Nanobody substitutions at the surface of UreE

The surface we are looking at is made of several beta strands, their adjoining loops and a little helix. It offers a hydrophobic patch of tyrosine and leucine, with acidic side chains around it. It belongs to the urease accessory protein UreE from Bacillaceae, and the binder that covers it is a nanobody of 124 residues.

Here is the target: MIIEKIVTNIEQMAKEDLDKRHKEKVYLESAHLVKRIQRVTTDHGTEIGIRLKDPRDLVAGDVLFMDDKNMIIIDVLSDDLIIISPRSLQEMGTIAHQLGNRHLPAQFEEDEMLVQYDYLVEELLQELQIPFRREDRKVKQAFRHIGHSHES

Here is the starting nanobody: EVQLLESGGGEVQPGGSLRLSCAASGFTIIGYSFSWYRQAPGKQREWVSYINYRGKAVYAESVKGRFTISRDNAKNTLYLQMSSLRAEDTAVYYCAKSKDPDQVNLRVSDMDVWGQGTLVTVKP

Structure prediction before any mutation:
């Protein structure tokens, strides 16, 4: 089975439409959401070739296939995250700038900054006294590196 | 020599529990991903559970909520805790190492090291 386009995302579906279908899942590491060309296996042993024509990353909940009775969806293994909860825009700016200088990919949700666990980041946050927590979480999209920086 | 050795199989009553172990030798399990498979008499080998190098687990629908896969990197051992066992769980259980630790591939052909298996029998 070859998939060349994403049908929809479960977040865009009515609950009734979701609930009436059997769900077959493709589990991915979050880092593999960026691979628009890859061979994957579902939790039912079905082999699928993903070959997307659109230059977009896969997103958690993406529907690869759907008919009246069945759907195949992307699910993501959780990551060990640091969830940073700065108390002010100045704190957010400070930590975002410092982690950005270290070339650490980040995601932002409302007033929180998400990065993958790194003990040096944990130590920096403790030193700066910026509130954070460590949490096991499924991200919706990959942590993307911004580019090829080679600066010291 | 690179080996996986399963143990902990045996006979159990319906509703009972067993804990399977998979001891690795000749290599460290650190950095690798593993699966449990099972094969009932006259059936094809089927995937049961997967655990990645970070300890994140995936389960076949037939065992969700009843089985728990785990790893102990210090003991170089994988585990499968089975509870609420049923007659259909009777099989030889195999531990296997994934060829690619960075990809969740669950087919038999995605595994490069296999144990010899341990028999689990759920009596009527």

The structures are computer models, so every effect on binding is predicted rather than measured.

At the start, the binder's CDR2 loop sets N52, R54 and K56 against the target's acidic residues, while its V58 and CDR3 residue V104 rest on target Y27 and L77. Each trial is compared with the baseline, the best design up to that point. Substitutions are always in the binder, and the partners they touch are always in the target.

Trial 1. We begin in CDR2 with K56R/V58I. K56 forms a salt bridge with D136, and V58 lies against Y27 and L77. The variant is a better predicted binder and becomes the baseline. R56 keeps the bridge, packs against L77 and D136, and hydrogen-bonds to S78, while I58 keeps valine's partners. Arginine's broader charged group or isoleucine's extra carbon could be responsible.

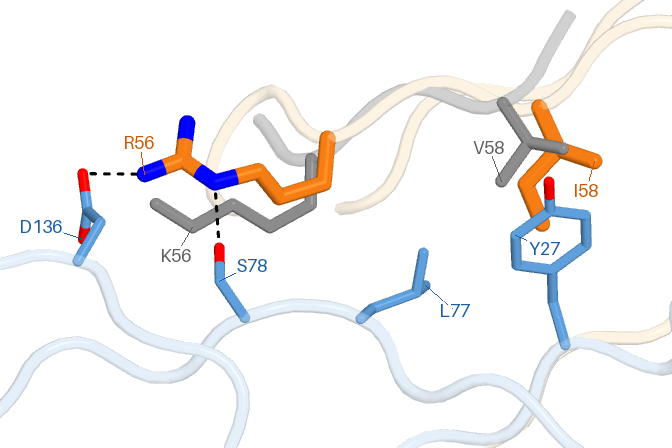
K56R/V58I beside target Y27, L77, S78 and D136, with old side chains gray, new ones orange and target residues blue. These views use one predicted model apiece and draw its polar contacts as dashes; the text follows the consensus of the predictions, so the two can differ.

Trial 2. N52M/R56S replaces an asparagine that hydrogen-bonds to E29 and touches L77, along with the arginine paired with D136. It comes out behind in the prediction, so the baseline stands. M52 rests on E29 and L77, and S56 reaches L77 and the backbone of S78. Losing both the hydrogen bond to E29 and the salt bridge probably outweighs those contacts.

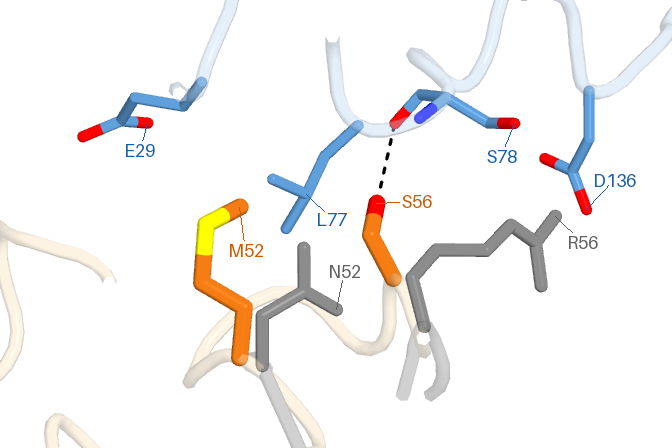
N52M/R56S with target E29, L77, S78 and D136.

Trial 3. Y32N/I58V/R107G spans all three loops. Y32 in CDR1 has no lasting contact, I58 covers Y27 and L77, and R107 in CDR3 pairs with E47 but sits near the positive R39. This design is predicted to bind better, and all three substitutions go forward. N32 makes no stable contact, V58 stays on the patch, and G107 grazes T41, T42 and G45. Binder N105 now meets V40 and the backbone of T41, and framework W47 reaches Y27, although R54 and D102 lose their bonds to D79 and H32. Removing arginine may relieve repulsion and let CDR3 settle, but its effect is not isolated.

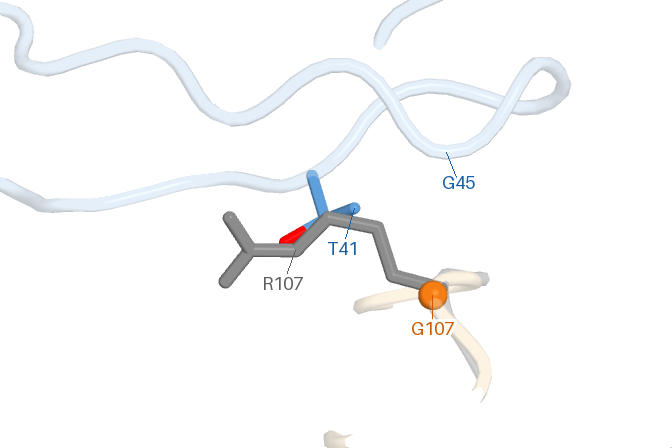
R107G near target T41 and G45, with the old binder laid onto the new pose.

Trial 4. R54G/R56L takes both arginines out of CDR2. R54 has no consistent partner in this baseline, whereas R56 engages L77, S78 and D136. The result is inferior by the score and is set aside. L56 still touches L77 and S78 but cannot pair with D136, and binder N52 and V104 lose contacts too. Packing alone seems a poor replacement for charge, and glycine may also loosen the loop.

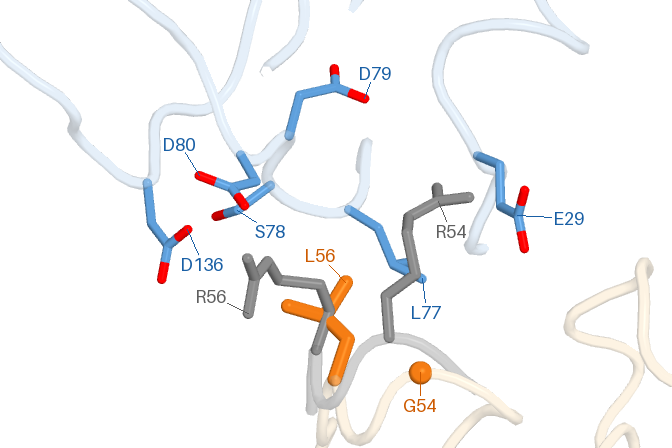
R54G/R56L among target E29, L77, S78, D79 and D136.

Trial 5. R56K/V58Y changes the partner of D136 and the valine over Y27 and L77. It is a far poorer predicted binder, and we keep the baseline. The model finds no reliable placement, so there are no new contacts to read. Since lysine pairs with D136 in the starting design, suspicion falls on tyrosine, which may be too bulky here.

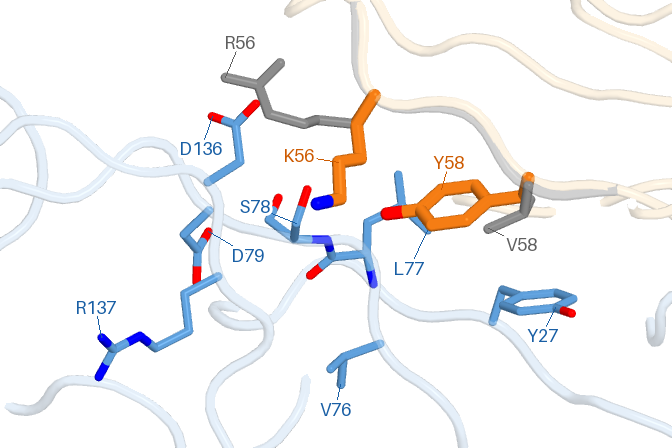
R56K/V58Y laid onto the earlier pose, near target Y27, L77 and D136.

Trial 6. In R56Y/G107I, we exchange the arginine bridging to D136 and the glycine skimming T41, T42 and G45. The pair comes out far behind in the prediction and is dropped. Y56 hydrogen-bonds to D136 without a charge, and I107 only brushes T41 and E47. Binder N105 loses its hold on V40 and T41, and binder E61 approaches the similarly charged D43. Both the missing salt bridge and a displaced CDR3 could contribute.

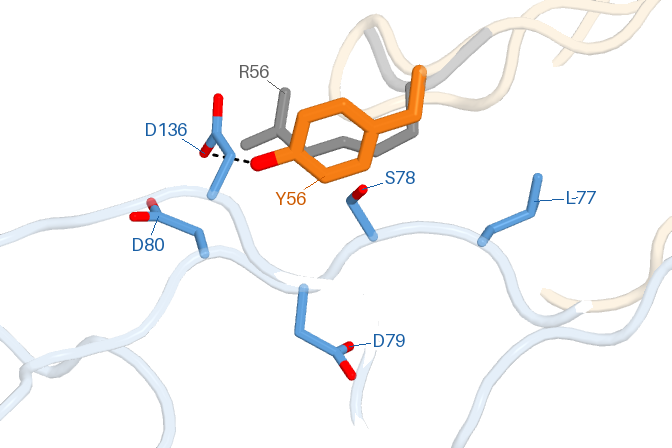
R56Y with target L77, S78, D79, D80 and D136.

Trial 7. Next is S33A/V58I/D110G. S33 in CDR1 has no regular partner, V58 sits on Y27 and L77, and D110 in CDR3 hydrogen-bonds to T41. The prediction is about level, leaving the baseline in place. I58 covers the same patch, and neither A33 nor G110 holds a contact. Some packing is lost elsewhere, but binder D102 and N105 gain hydrogen bonds to H32 and T41, so the changes may cancel.

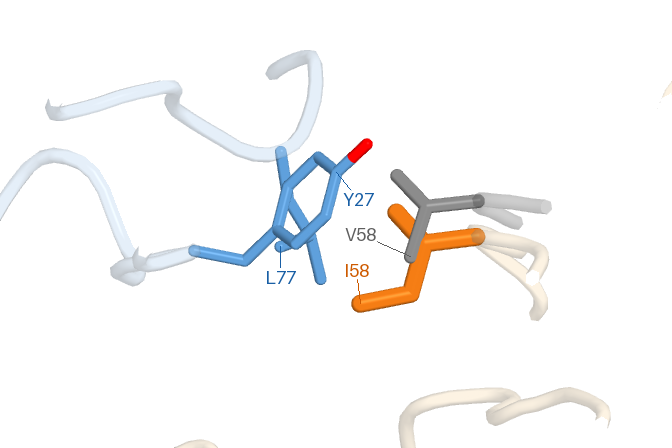
V58I against target Y27 and L77.

Trial 8. N105T/D110Q alters two CDR3 residues that hydrogen-bond to T41, with N105 using the target's backbone and also leaning on V40. Predicted binding is much worse, and neither is kept. No trustworthy complex emerges. Both replacements are polar, so the difficulty may be geometric: threonine is shorter than asparagine and branches early, while glutamine is longer than aspartate.

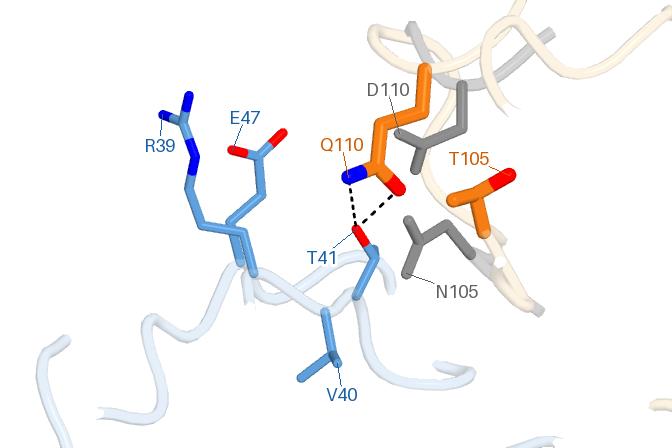
N105T/D110Q beside target R39, V40, T41 and E47.

Trial 9. Y50N/R56Y/L106P involves CDR2's Y50 on L77, R56 at S78 and D136, and CDR3's L106 on Y27 and D43. The variant is far inferior by the score, and the baseline holds. Its placement is too uncertain to interpret. It gives up an aromatic contact and a positive charge while proline constrains the backbone, and any of these might matter.

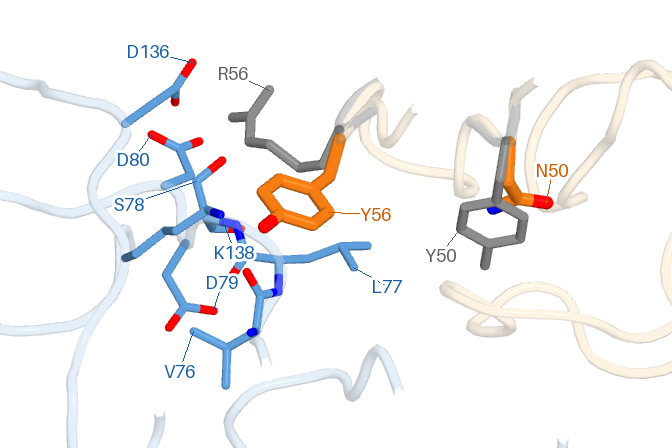
Y50N/R56Y laid onto the earlier pose, near target L77, S78 and D136.

Trial 10. With R56K/V58I, we revisit the arginine touching L77, S78 and D136 and the valine on Y27 and L77. This combination comes out ahead in the prediction and is our new baseline. K56 retains the salt bridge and rests on S78, and I58 covers Y27 and L77. Trial 1 also gains with isoleucine, under the opposite exchange at 56, which suggests that it fills the patch better. Still, it is never tested alone, and trial 7 includes it without a gain.

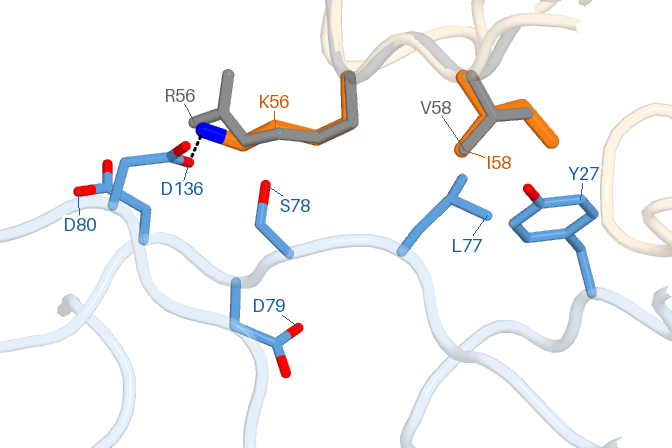
R56K/V58I with target Y27, L77, S78 and D136.

Trial 11. Now consider R54E/K56E/L106M. R54 currently forms a salt bridge with E29, K56 forms one with D136, and L106 lies against D43. The design is predicted to bind far worse and goes no further. There is no dependable structure, but placing glutamates opposite acidic residues plausibly turns attraction into repulsion. We cannot separate out the part methionine plays.

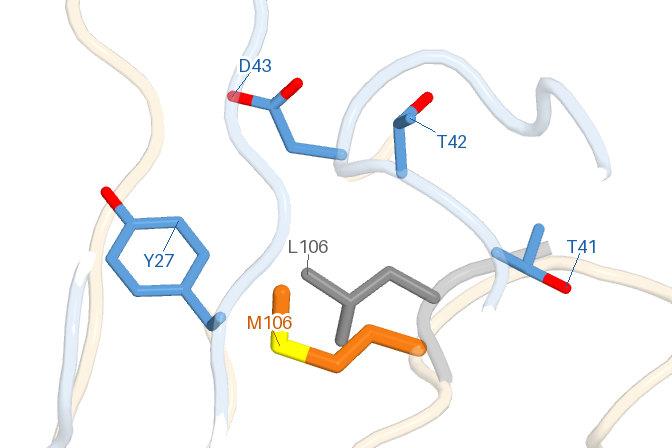
L106M laid onto the earlier pose, beside target Y27, T41, T42 and D43.

Trial 12. N52E/K56Y replaces the asparagine at E29 and L77 and the lysine at S78 and D136. We get a much poorer predicted binder and retain the baseline. The model cannot settle on a binding arrangement. Glutamate would probably repel E29, and tyrosine has no positive charge to offer D136.

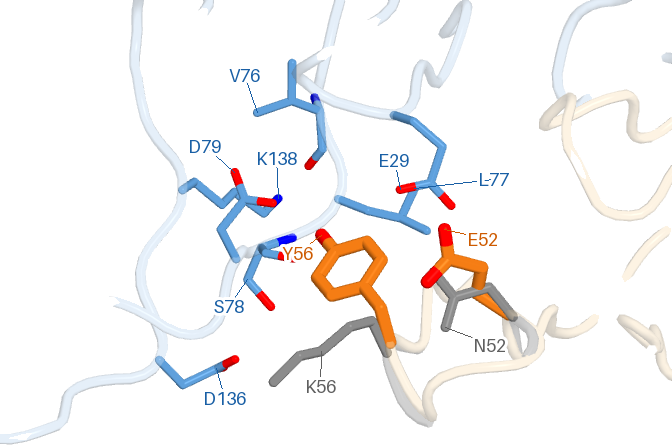
N52E/K56Y laid onto the earlier pose, near target E29, L77, S78 and D136.

Trial 13. I58L/Q103D/L106F starts from I58 on Y27 and L77, L106 on D43, and CDR3's Q103 lightly touching H32, Q38, R39 and V40. By the score it is greatly inferior, so it is discarded. L58 keeps the same partners, F106 meets Y27 and D43, D103 only grazes H32, and binder N52 leaves L77. These modest shifts do not explain so large a drop.

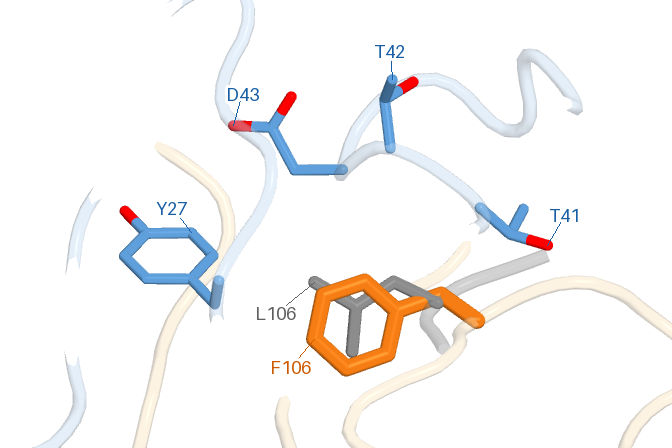
L106F with target Y27, T41, T42 and D43.

Trial 14. S33A/K56R/N105D changes a serine with no firm contact, the lysine paired with D136, and the asparagine on V40 and T41. The prediction puts it behind the baseline, which stays. A33 remains unengaged and R56 preserves the salt bridge. D105 still bonds to the backbone of T41 but loses V40. Because the other substitutions appear in level or improved variants, aspartate is the likeliest cause, perhaps through the cost of partly burying a charge.

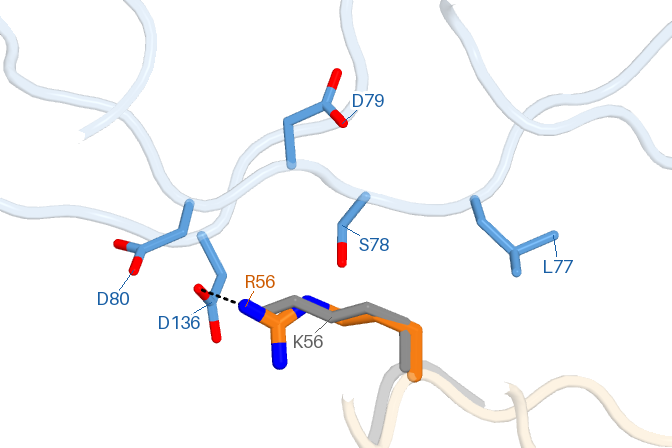
K56R beside target L77, S78, D79, D80 and D136.

Trial 15. K56H/I58Y/D110S acts on the salt bridge to D136, the packing over Y27 and L77, and a hydrogen bond to T41. It is predicted to bind much worse, and nothing carries forward. No convincing placement is found. Histidine is mostly uncharged at neutral pH, and tyrosine may crowd the patch, as we suspect in trial 5.

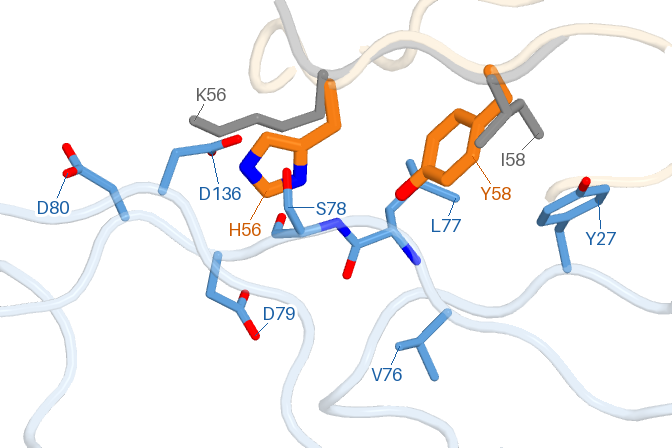
K56H/I58Y laid onto the earlier pose, near target Y27, L77 and D136.

Trial 16. Y50P/D102G/S109A concerns residues with light contacts: Y50 with L77 and, in CDR3, D102 with E29 and H32 and S109 with E47. The variant falls far behind in the prediction and is not adopted. P50 and A109 have no lasting partners, while G102 still brushes the same ones. Binder R54 gains bonds to S78 and D79, but N105 loses V40 and T41 altogether. Proline and glycine may reshape the backbone that positions the contact residues.

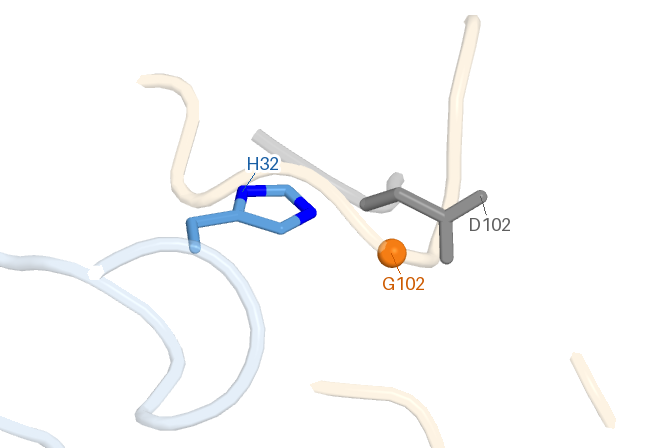
D102G next to target H32.

Trial 17. I58T/Q103Y exchanges the isoleucine on Y27 and L77 and the glutamine that skims H32, Q38, R39 and V40. This is a far poorer predicted binder, so the baseline is unchanged. Without a credible pose, we can only infer that threonine is too polar for the patch, or that tyrosine fits badly at 103.

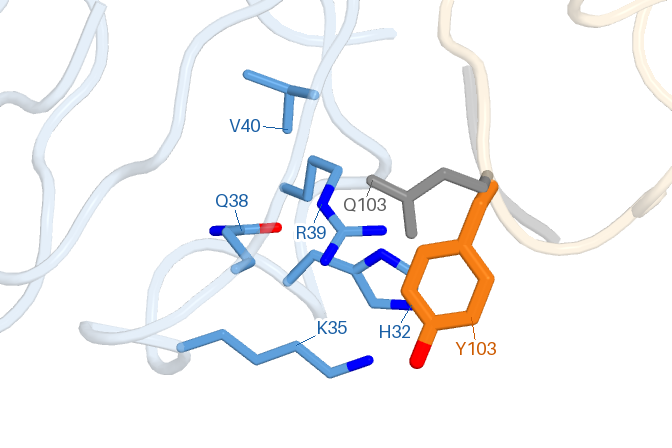
Q103Y laid onto the earlier pose, among target H32, Q38, R39 and V40.

The highest-ranked design in the series is the one from trial 10. It differs from the start by Y32N/V58I/R107G and is a far better predicted binder, with a confidently modeled interface.

Here is its sequence: EVQLLESGGGEVQPGGSLRLSCAASGFTIIGNSFSWYRQAPGKQREWVSYINYRGKAIYAESVKGRFTISRDNAKNTLYLQMSSLRAEDTAVYYCAKSKDPDQVNLGVSDMDVWGQGTLVTVKP

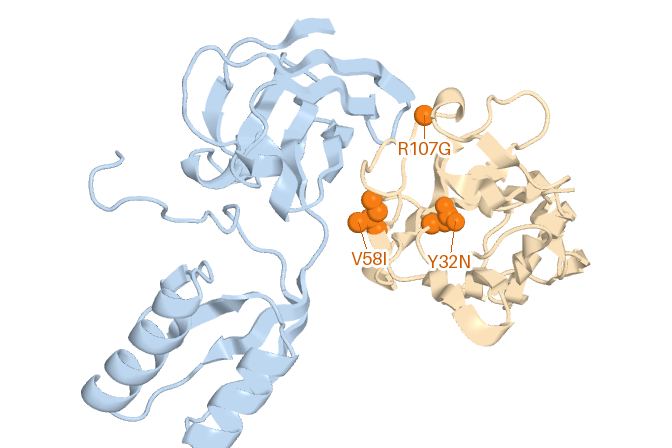
The whole final complex, with the target pale blue, the binder pale orange and the side chains that differ from the start as orange spheres.

So what does this target want from a binder? In CDR2, the predictions favor side chains that complement its acids: asparagine at 52 and arginine at 54 facing target E29, and lysine or arginine at 56 facing target D136. Over target Y27 and L77, they favor compact, branched hydrophobic residues, with isoleucine or valine at 58 alongside binder V104, which is never varied.

In CDR3, the favored arrangement has asparagine at 105 against target V40 and the backbone of T41, leucine at 106 joining framework W47 on target D43, and glycine at 107. Binder D110 also bonds to T41, though one variant gives it up with no net predicted cost.

The predictions argue against losing the positive charge at 56, adding acids to CDR2 or position 105, putting tyrosine or threonine at 58, and introducing proline at 50 or 106. Since every trial combines substitutions, these preferences are inferences from the series as a whole.